Researcher: This site on an iron-sulfur cluster assembly accessory protein from Alphaproteobacteria sets a charged helix beside strands and a loop that mix greasy and acidic side chains. How does a nanobody satisfy both surfaces?

The target sequence is MTHDFSLSSGAKKRISEILSEQNKDTAEKSGVRILVDSGGCNGFQYKFSVDTTNTAEDIIIEEDGAIVIIDKISLDLLKGSELQYEDELMGAHFKIKNPNAASSCGCGNSFSLADEE

The starting nanobody is QVQLQESGGGLVQAGGSLRLSCATSTHFSSLFPMAWFRQAPGKEREFVAVLGASDDRTDYANSVKNRFTISRDNAKNTVYLQMNSLKPEDTAVYYCAALDVLRVDGGRPSFTNWGQGTQVTVSS

Predicted structure:
Amino acid sequence: MTHDFSLSSGAKKRISEILSEQNKDTAEKSGVRILVDSGGCNGFQYKFSVDTTNTAEDIIIEEDGAIVIIDKISLDLLKGSELQYEDELMGAHFKIKNPNAASSCGCGNSFSLADEE
Amino acid sequence: QVQLQESGGGLVQAGGSLRLSCATSTHFSSLFPMAWFRQAPGKEREFVAVLGASDDRTDYANSVKNRFTISRDNAKNTVYLQMNSLKPEDTAVYYCAALDVLRVDGGRPSFTNWGQGTQVTVSS
């Protein structure tokens, strides 16, 4: 079963570049962690970091040298989402296209759920 | 977590040259776009030059184009600003900054990592 979370070709390329540079000075395998955390203008926000630790509760997506780490709780909130990378010289960044978001601020980095319990 | 440390500022006569350095704590300068900004007394901080992460694209403010060159030495984790044909109008505190593509502030990427700055004074 796929994890129902995808990486665009631009995101895969950029992640592999970042990880290649990060791994020059360490033997530890690293990945880009995506976390859905409380906060932001709509109650949830995405956070990105480089992480070398993971647990049994982490799902690891490895494609074409890109490694992404997402805990199971965050992944449930990200079903059907795509990680994208905007490649502009002064505005380069990662972003998430999340079909589960009922609303988002103009930045796209925070969201609310349509069917909250 | 990334530390940026500028050096190389000083007093120089008009028409002279100076090279600023921005040391980073790890391979940071090869991971993210790096830029130089400057702030003259009583003025807003302004863009000077930017260097892309992996593709070495560059851009410059019109006021410094063809006089300043931004470059990188990945072996030393250092970004440089070569300043030639200096004018008194170039007098400012020069700041090194990094565009952290992994940190989102307000949903748009921004230069969130800044050095403390180095003073450049150009006498006439």
């Amino acid at each position: 079963m796929t994890h129902d979370f995808s990486l665009s070709s631009g995101a895969k390329k950029r992640i592999s570049e970042i990880l290649s540079e990060q791994n020059k000075d360490t033997a530890e395998k690293s990945g880009v962690r995506i976390l859905v955390d409380s906060g932001g203008c709509n109650g949830f926000q995405y956070k990105f970091s480089v992480d070398t630790t993971n647990t049994a509760e982490d799902i690891i997506i490895e494609e074409d040298g890109a490694i992404v780490i997402i805990d199971k709780i965050s992944l449930d909130l990200l079903k059907g989402s795509e990680l994208q990378y905007e490649d502009e010289l002064m505005g380069a960044h990662f972003k998430i296209k999340n079909p589960n978001a009922a609303s988002s601020c103009g930045c796209g980095n925070s969201f609310s759920l349509a069917d909250e319990e | 977590q990334v530390q940026l440390q500028e050096s190389g500022g000083g007093l120089v006569q008009a028409g002279g040259s100076l090279r600023l350095s921005c040391a980073t704590s790890t391979h940071f300068s090869s991971l993210f776009p790096m830029a130089w900004f400057r702030q003259a007394p009583g003025k807003e901080r302004e863009f000077v030059a930017v260097l892309g992460a992996s593709d070495d694209r560059t851009d410059y403010a019109n006021s410094v184009k063809n006089r300043f060159t931004i470059s990188r030495d990945n072996a030393k984790n250092t970004v440089y600003l070569q300043m030639n044909s200096l004018k008194p109008e170039d007098t400012a505190v020069y700041y090194c900054a990094a565009l952290d593509v992994l940190r989102v502030d307000g949903g748009r990427p921004s230069f969130t990592n800044w050095g403390q700055g180095t003073q450049v004074t150009v006498s006439s």

Modeller: None of these binders has been made or assayed, so every structure and binding effect is a prediction. Numbering is sequential along each chain, without an antibody scheme. Initially, CDR1 meets the target's helix around Glu21, while CDR2, CDR3 and framework Phe47 surround its Leu89–Ala92 loop. Mutations are always in the binder, and the best design so far is the reference.

Researcher: Would p.Phe32Met in CDR1 hurt the binder's grip?

Modeller: No, predicted binding holds steady. Either side chain only grazes target Arg14, so little is at stake. The reference stays.

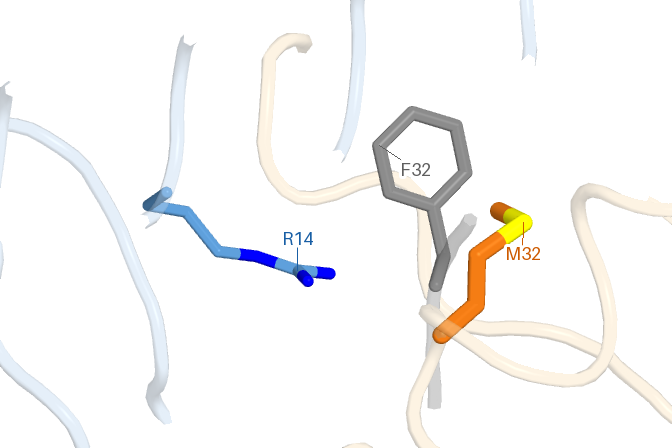
p.Phe32Met beside target Arg14, with the old side chain gray, the new one orange and target residues blue. These views use one predicted model apiece and draw its polar contacts as dashes; the text goes by what most predictions agree on, which may be fewer bonds.

Researcher: If the reference acquires p.Leu31Arg and p.Pro33Ile in CDR1, which way does binding move?

Modeller: Sharply upward, in the prediction. Leu31 touches target Ile18, Glu21 and Gln22, and its backbone hydrogen-bonds to Arg14; Arg31 keeps only Ile18. Pro33 hardly reaches target Leu89, whereas Ile33 rests against Met90, a good hydrophobic match. The pose shifts, and binder Ser29 gains hydrogen bonds to target Glu21. Neither mutation can take sole credit, and both enter the reference.

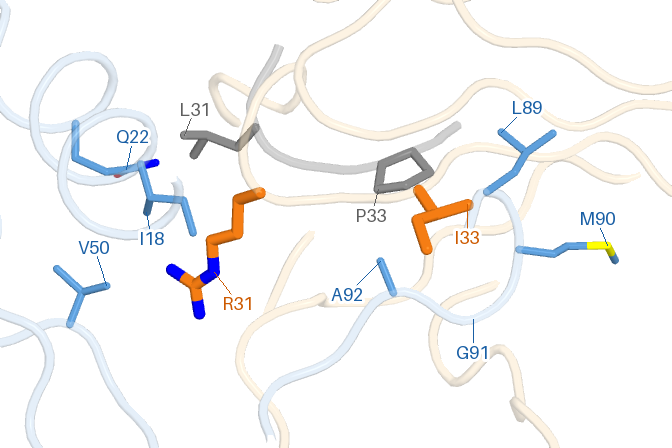
p.Leu31Arg and p.Pro33Ile with target Ile18, Gln22, Leu89 and Met90.

Researcher: Does p.Val101Ile in CDR3 improve, impair or maintain binding?

Modeller: It likely maintains it. The larger side chain keeps target Tyr85 and Ala92 and adds Arg14, Ile18 and Phe94. However, binder Arg103 loses backbone hydrogen bonds to target Ala92 and Phe94, perhaps cancelling the gain. Val101 stays.

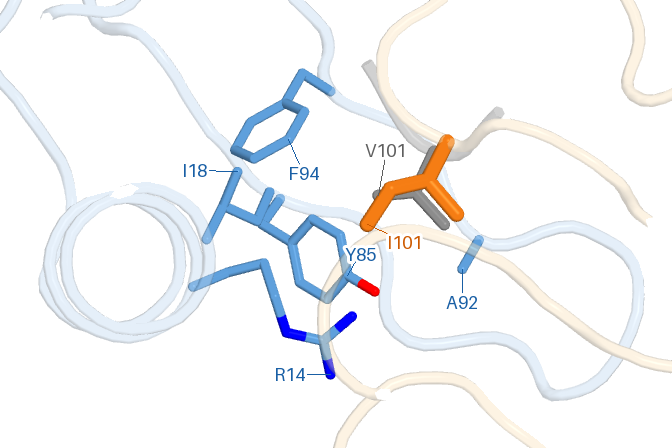
p.Val101Ile among target Arg14, Ile18, Tyr85, Ala92 and Phe94.

Researcher: Would a variant with p.Phe28Ile and p.Arg31Pro in CDR1 bind less well?

Modeller: Yes, far less well by prediction. In the reference, Phe28 skims target Glu21 and Arg31 lies against Ile18; the variant has no reliable placement. Proline may distort the loop, but the two effects are inseparable, and both mutations are dropped.

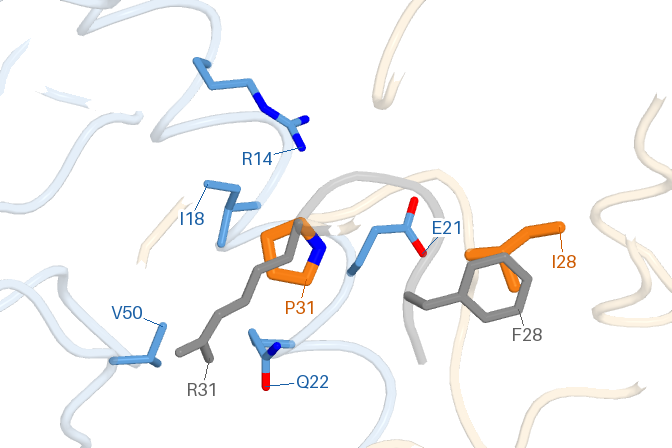
p.Phe28Ile and p.Arg31Pro near target Arg14, Ile18, Glu21 and Gln22.

Researcher: Would p.Phe28His with p.Ser30Tyr, also in CDR1, loosen the grip?

Modeller: No, it should hold steady. Position 28 remains marginal. Tyr30 loses serine's side-chain hydrogen bond to target Glu21 but keeps the backbone one, along with packing against Glu17, Ile18 and Glu21, which may suffice. Neither is kept.

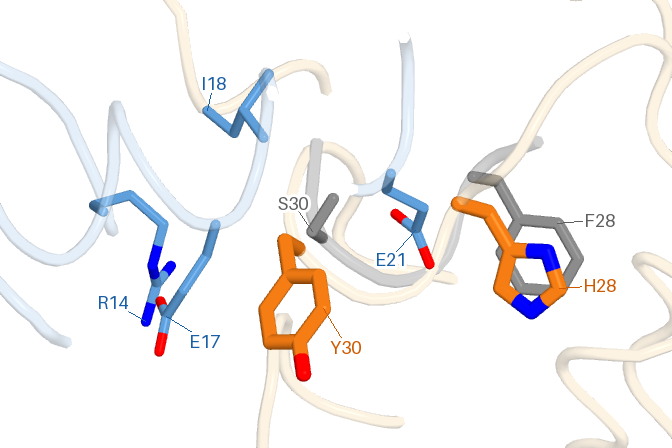
p.Phe28His and p.Ser30Tyr beside target Glu17, Ile18 and Glu21.

Researcher: Suppose CDR2 acquires p.Gly52Leu. Where does binding go?

Modeller: Steeply downward, most likely. Glycine scarcely touches target Leu89, and leucine adds only a brush with Asp87, while CDR1 loses contacts with target Glu17 and Glu21. The loop may need glycine's small size or backbone freedom, so Gly52 stays.

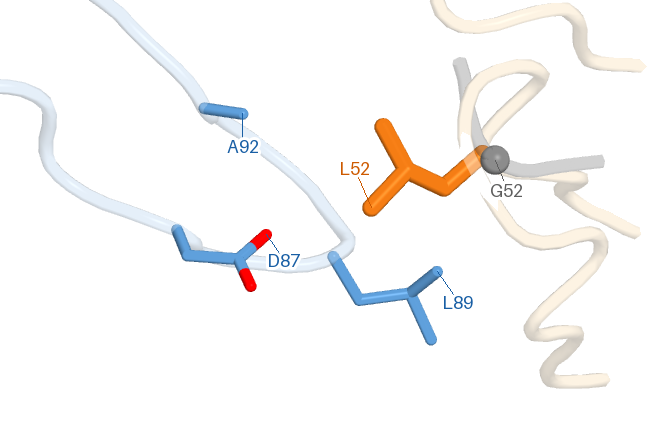
p.Gly52Leu near target Asp87, Leu89 and Ala92.

Researcher: What is your estimate for p.Ser54Asn in CDR2?

Modeller: It likely maintains binding. Both small, neutral side chains hydrogen-bond to target Glu17. The reference keeps serine.

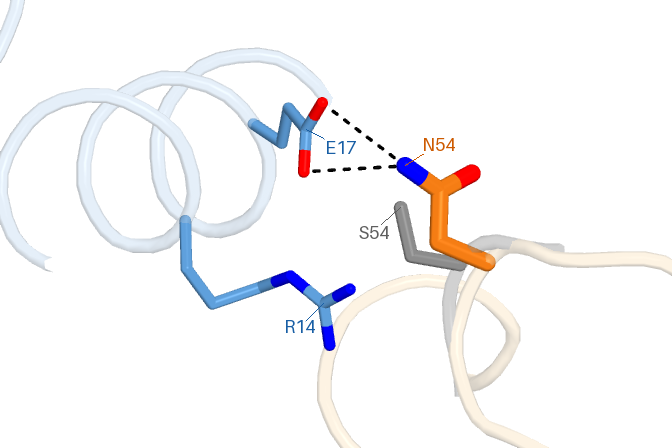
p.Ser54Asn beside target Arg14 and Glu17.

Researcher: Would p.Ile33Pro in CDR1 with p.Arg103Asn in CDR3 bind less well than the reference?

Modeller: Yes, the predicted loss is large. Proline gives up target Met90. Arg103 lies against target His93 and hydrogen-bonds to the backbone of Gly91, Ala92 and Phe94, whereas the shorter Asn103 finds no lasting contact. Either loss could be responsible, and both mutations are discarded.

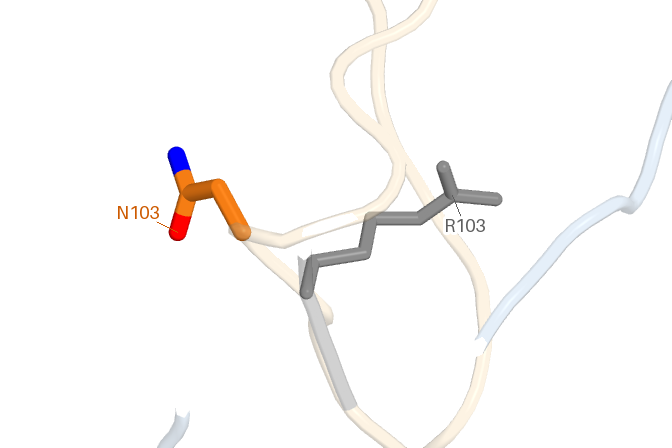
p.Arg103Asn, with the old binder laid onto the new pose and no target residue close enough to draw.

Researcher: Would p.Ser54Glu in CDR2 hurt the grip?

Modeller: Yes, it is expected to weaken. Glutamate touches target Arg14 and Glu17, but replaces the hydrogen bond to Glu17 with a nearby like charge, which probably repels. Ser54 stays.

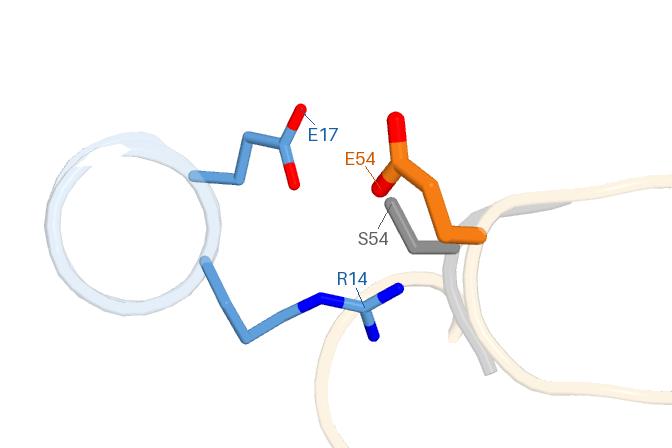
p.Ser54Glu beside target Arg14 and Glu17.

Researcher: With p.Ala53Val in CDR2, which direction does binding take?

Modeller: Upward, most likely. Ala53 hydrogen-bonds to target Arg14 through its backbone; valine packs against that residue instead, and binder Ser54 picks up a hydrogen bond to it. This snugger fit may outweigh contacts lost elsewhere, including binder Ser30's side-chain bond to target Glu21. Val53 joins the reference.

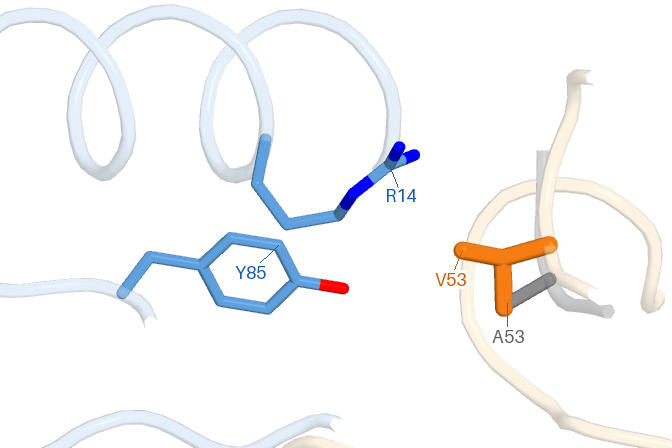
p.Ala53Val with target Arg14 and Tyr85.

Researcher: Do p.Val50Glu and p.Ser54Tyr in CDR2 together improve, impair or maintain binding?

Modeller: They likely impair it severely. Val50 covers target Leu89 and Met90, and Ser54 bonds to Arg14 and Glu17. The variant docks differently, with Glu50 forming a salt bridge to target Lys72 and Tyr54 meeting Asp76, Leu77, Lys79 and Asn100. Charge against a greasy patch or bulk at 54 could spoil the earlier pose. Neither is kept.

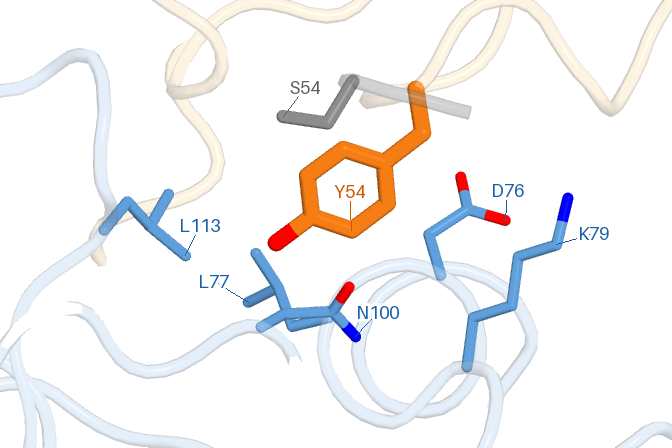
p.Ser54Tyr near target Asp76, Leu77, Lys79 and Asn100, with the old binder laid onto the new pose.

Researcher: Would the CDR1 variant p.Arg31Ile bind less well?

Modeller: Yes, much less well in the model, with no trustworthy pose. Arg31 only packs against target Ile18, which isoleucine might seem to suit, so the contacts don't explain this. Arginine stays.

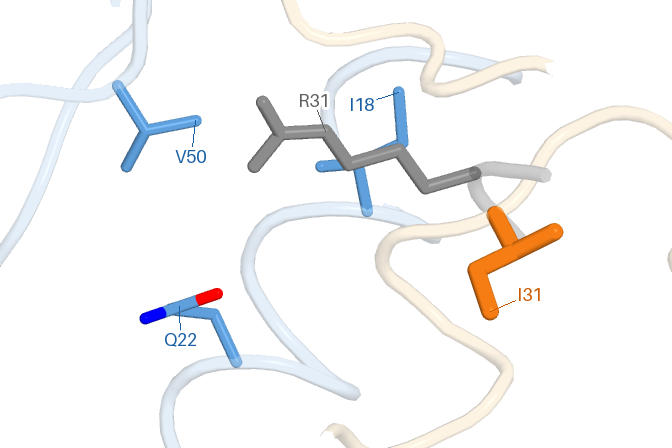
p.Arg31Ile near target Ile18 and Gln22, with the variant laid onto the earlier design's pose.

Researcher: Would p.Ile33Met in CDR1 cost any grip?

Modeller: Yes, predicted binding weakens. Isoleucine contacts target Met90 and Ala92; methionine adds Leu89 and Gly91, but binder Leu102 loses target Ile18. A compact, branched side chain may seat better than a flexible one with more contacts. Ile33 stays.

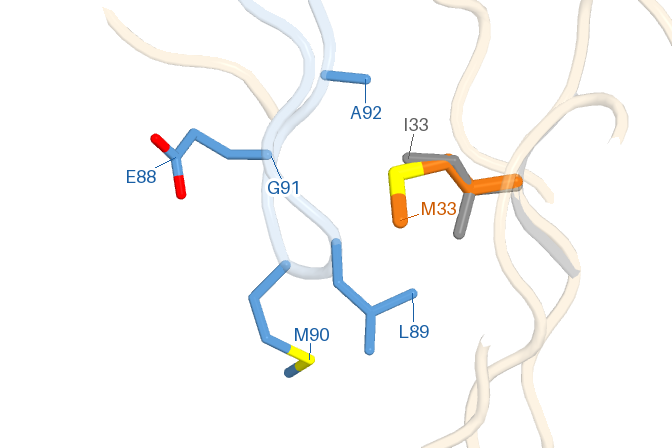
p.Ile33Met against target Leu89, Met90, Gly91 and Ala92.

Researcher: If CDR2 acquires p.Ser54Arg, where does binding move?

Modeller: Downward, most likely. Serine hydrogen-bonds to target Arg14 and Glu17, whereas arginine merely leans on Glu17, with no salt bridge. Between opposite charges, a small neutral group seems to fit best, and Ser54 remains.

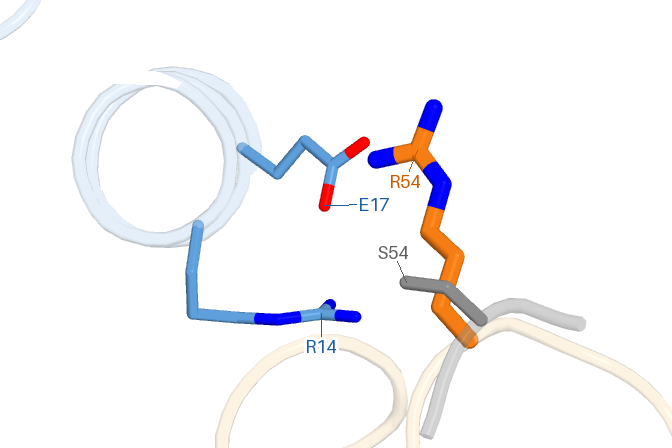
p.Ser54Arg beside target Arg14 and Glu17.

Researcher: How do you estimate p.Arg57Tyr in CDR2?

Modeller: It likely impairs binding greatly. Tyrosine touches target Leu89 and hydrogen-bonds to the backbone of Leu89 and Met90, but arginine's salt bridge to Asp87 disappears. The pose shifts, bringing binder Asp56 near that acid. The positive charge appears important, and Arg57 is retained.

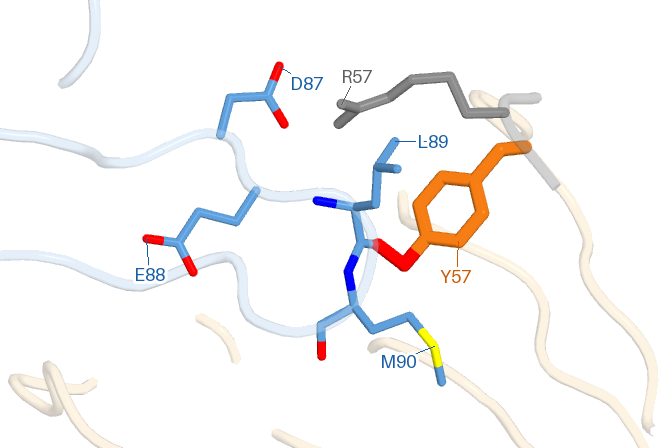
p.Arg57Tyr with target Asp87, Glu88, Leu89 and Met90.

Researcher: Would the CDR3 variant p.Leu99Arg bind less well than the reference?

Modeller: No, it is predicted to bind better. Leucine only brushes target Met90 and Ala92. Arginine lies against Gly91 and hydrogen-bonds to the backbone of Met90 and Ala92, plausibly because its long side chain brings donors to the loop's carbonyls. It joins the reference.

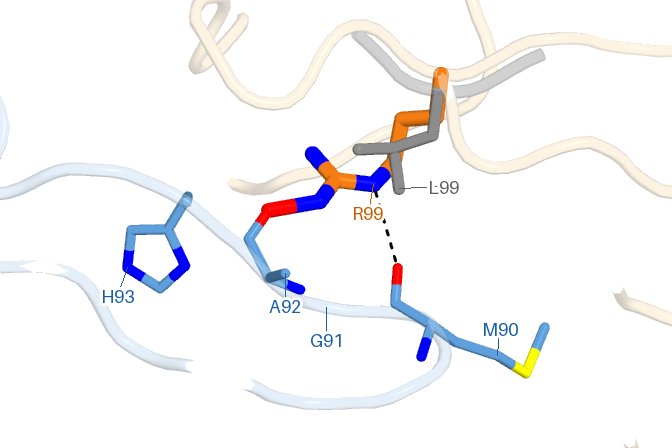
p.Leu99Arg with target Met90, Gly91, Ala92 and His93.

Researcher: Which design is best overall?

Modeller: The one carrying p.Leu31Arg, p.Pro33Ile, p.Ala53Val and p.Leu99Arg. Its interface is confidently modelled, and its predicted binding far exceeds the starting design's.

Its sequence is QVQLQESGGGLVQAGGSLRLSCATSTHFSSRFIMAWFRQAPGKEREFVAVLGVSDDRTDYANSVKNRFTISRDNAKNTVYLQMNSLKPEDTAVYYCAARDVLRVDGGRPSFTNWGQGTQVTVSS

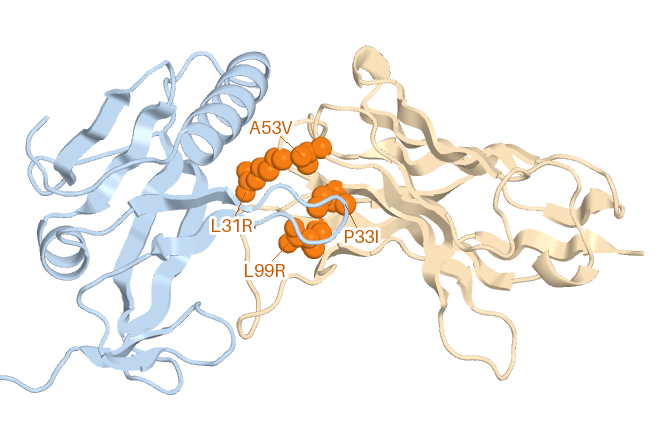
The final complex, with the target pale blue, the binder pale orange and side chains that differ from the start as orange spheres.

Researcher: What does this target want from a binder?

Modeller: The predictions favor hydrophobic cover for target Met90 from binder Ile33, Val50 and Phe111, with Val101 and Leu102 reaching the target's Tyr85 and Phe94 respectively. They favor arginine at binder position 57 to pair with target Asp87, and at 99 to bond to the target loop's backbone.

Along the target's helix, they favor binder Ser29 and Ser30 hydrogen-bonding to Glu21, Arg31 against Ile18, Val53 against Arg14, and a small, neutral polar residue at 54 beside Arg14 and Glu17. They disfavor leucine at binder position 52, either charge at 54, isoleucine at 31, methionine at 33, and trading Arg57's salt bridge for aromatic packing.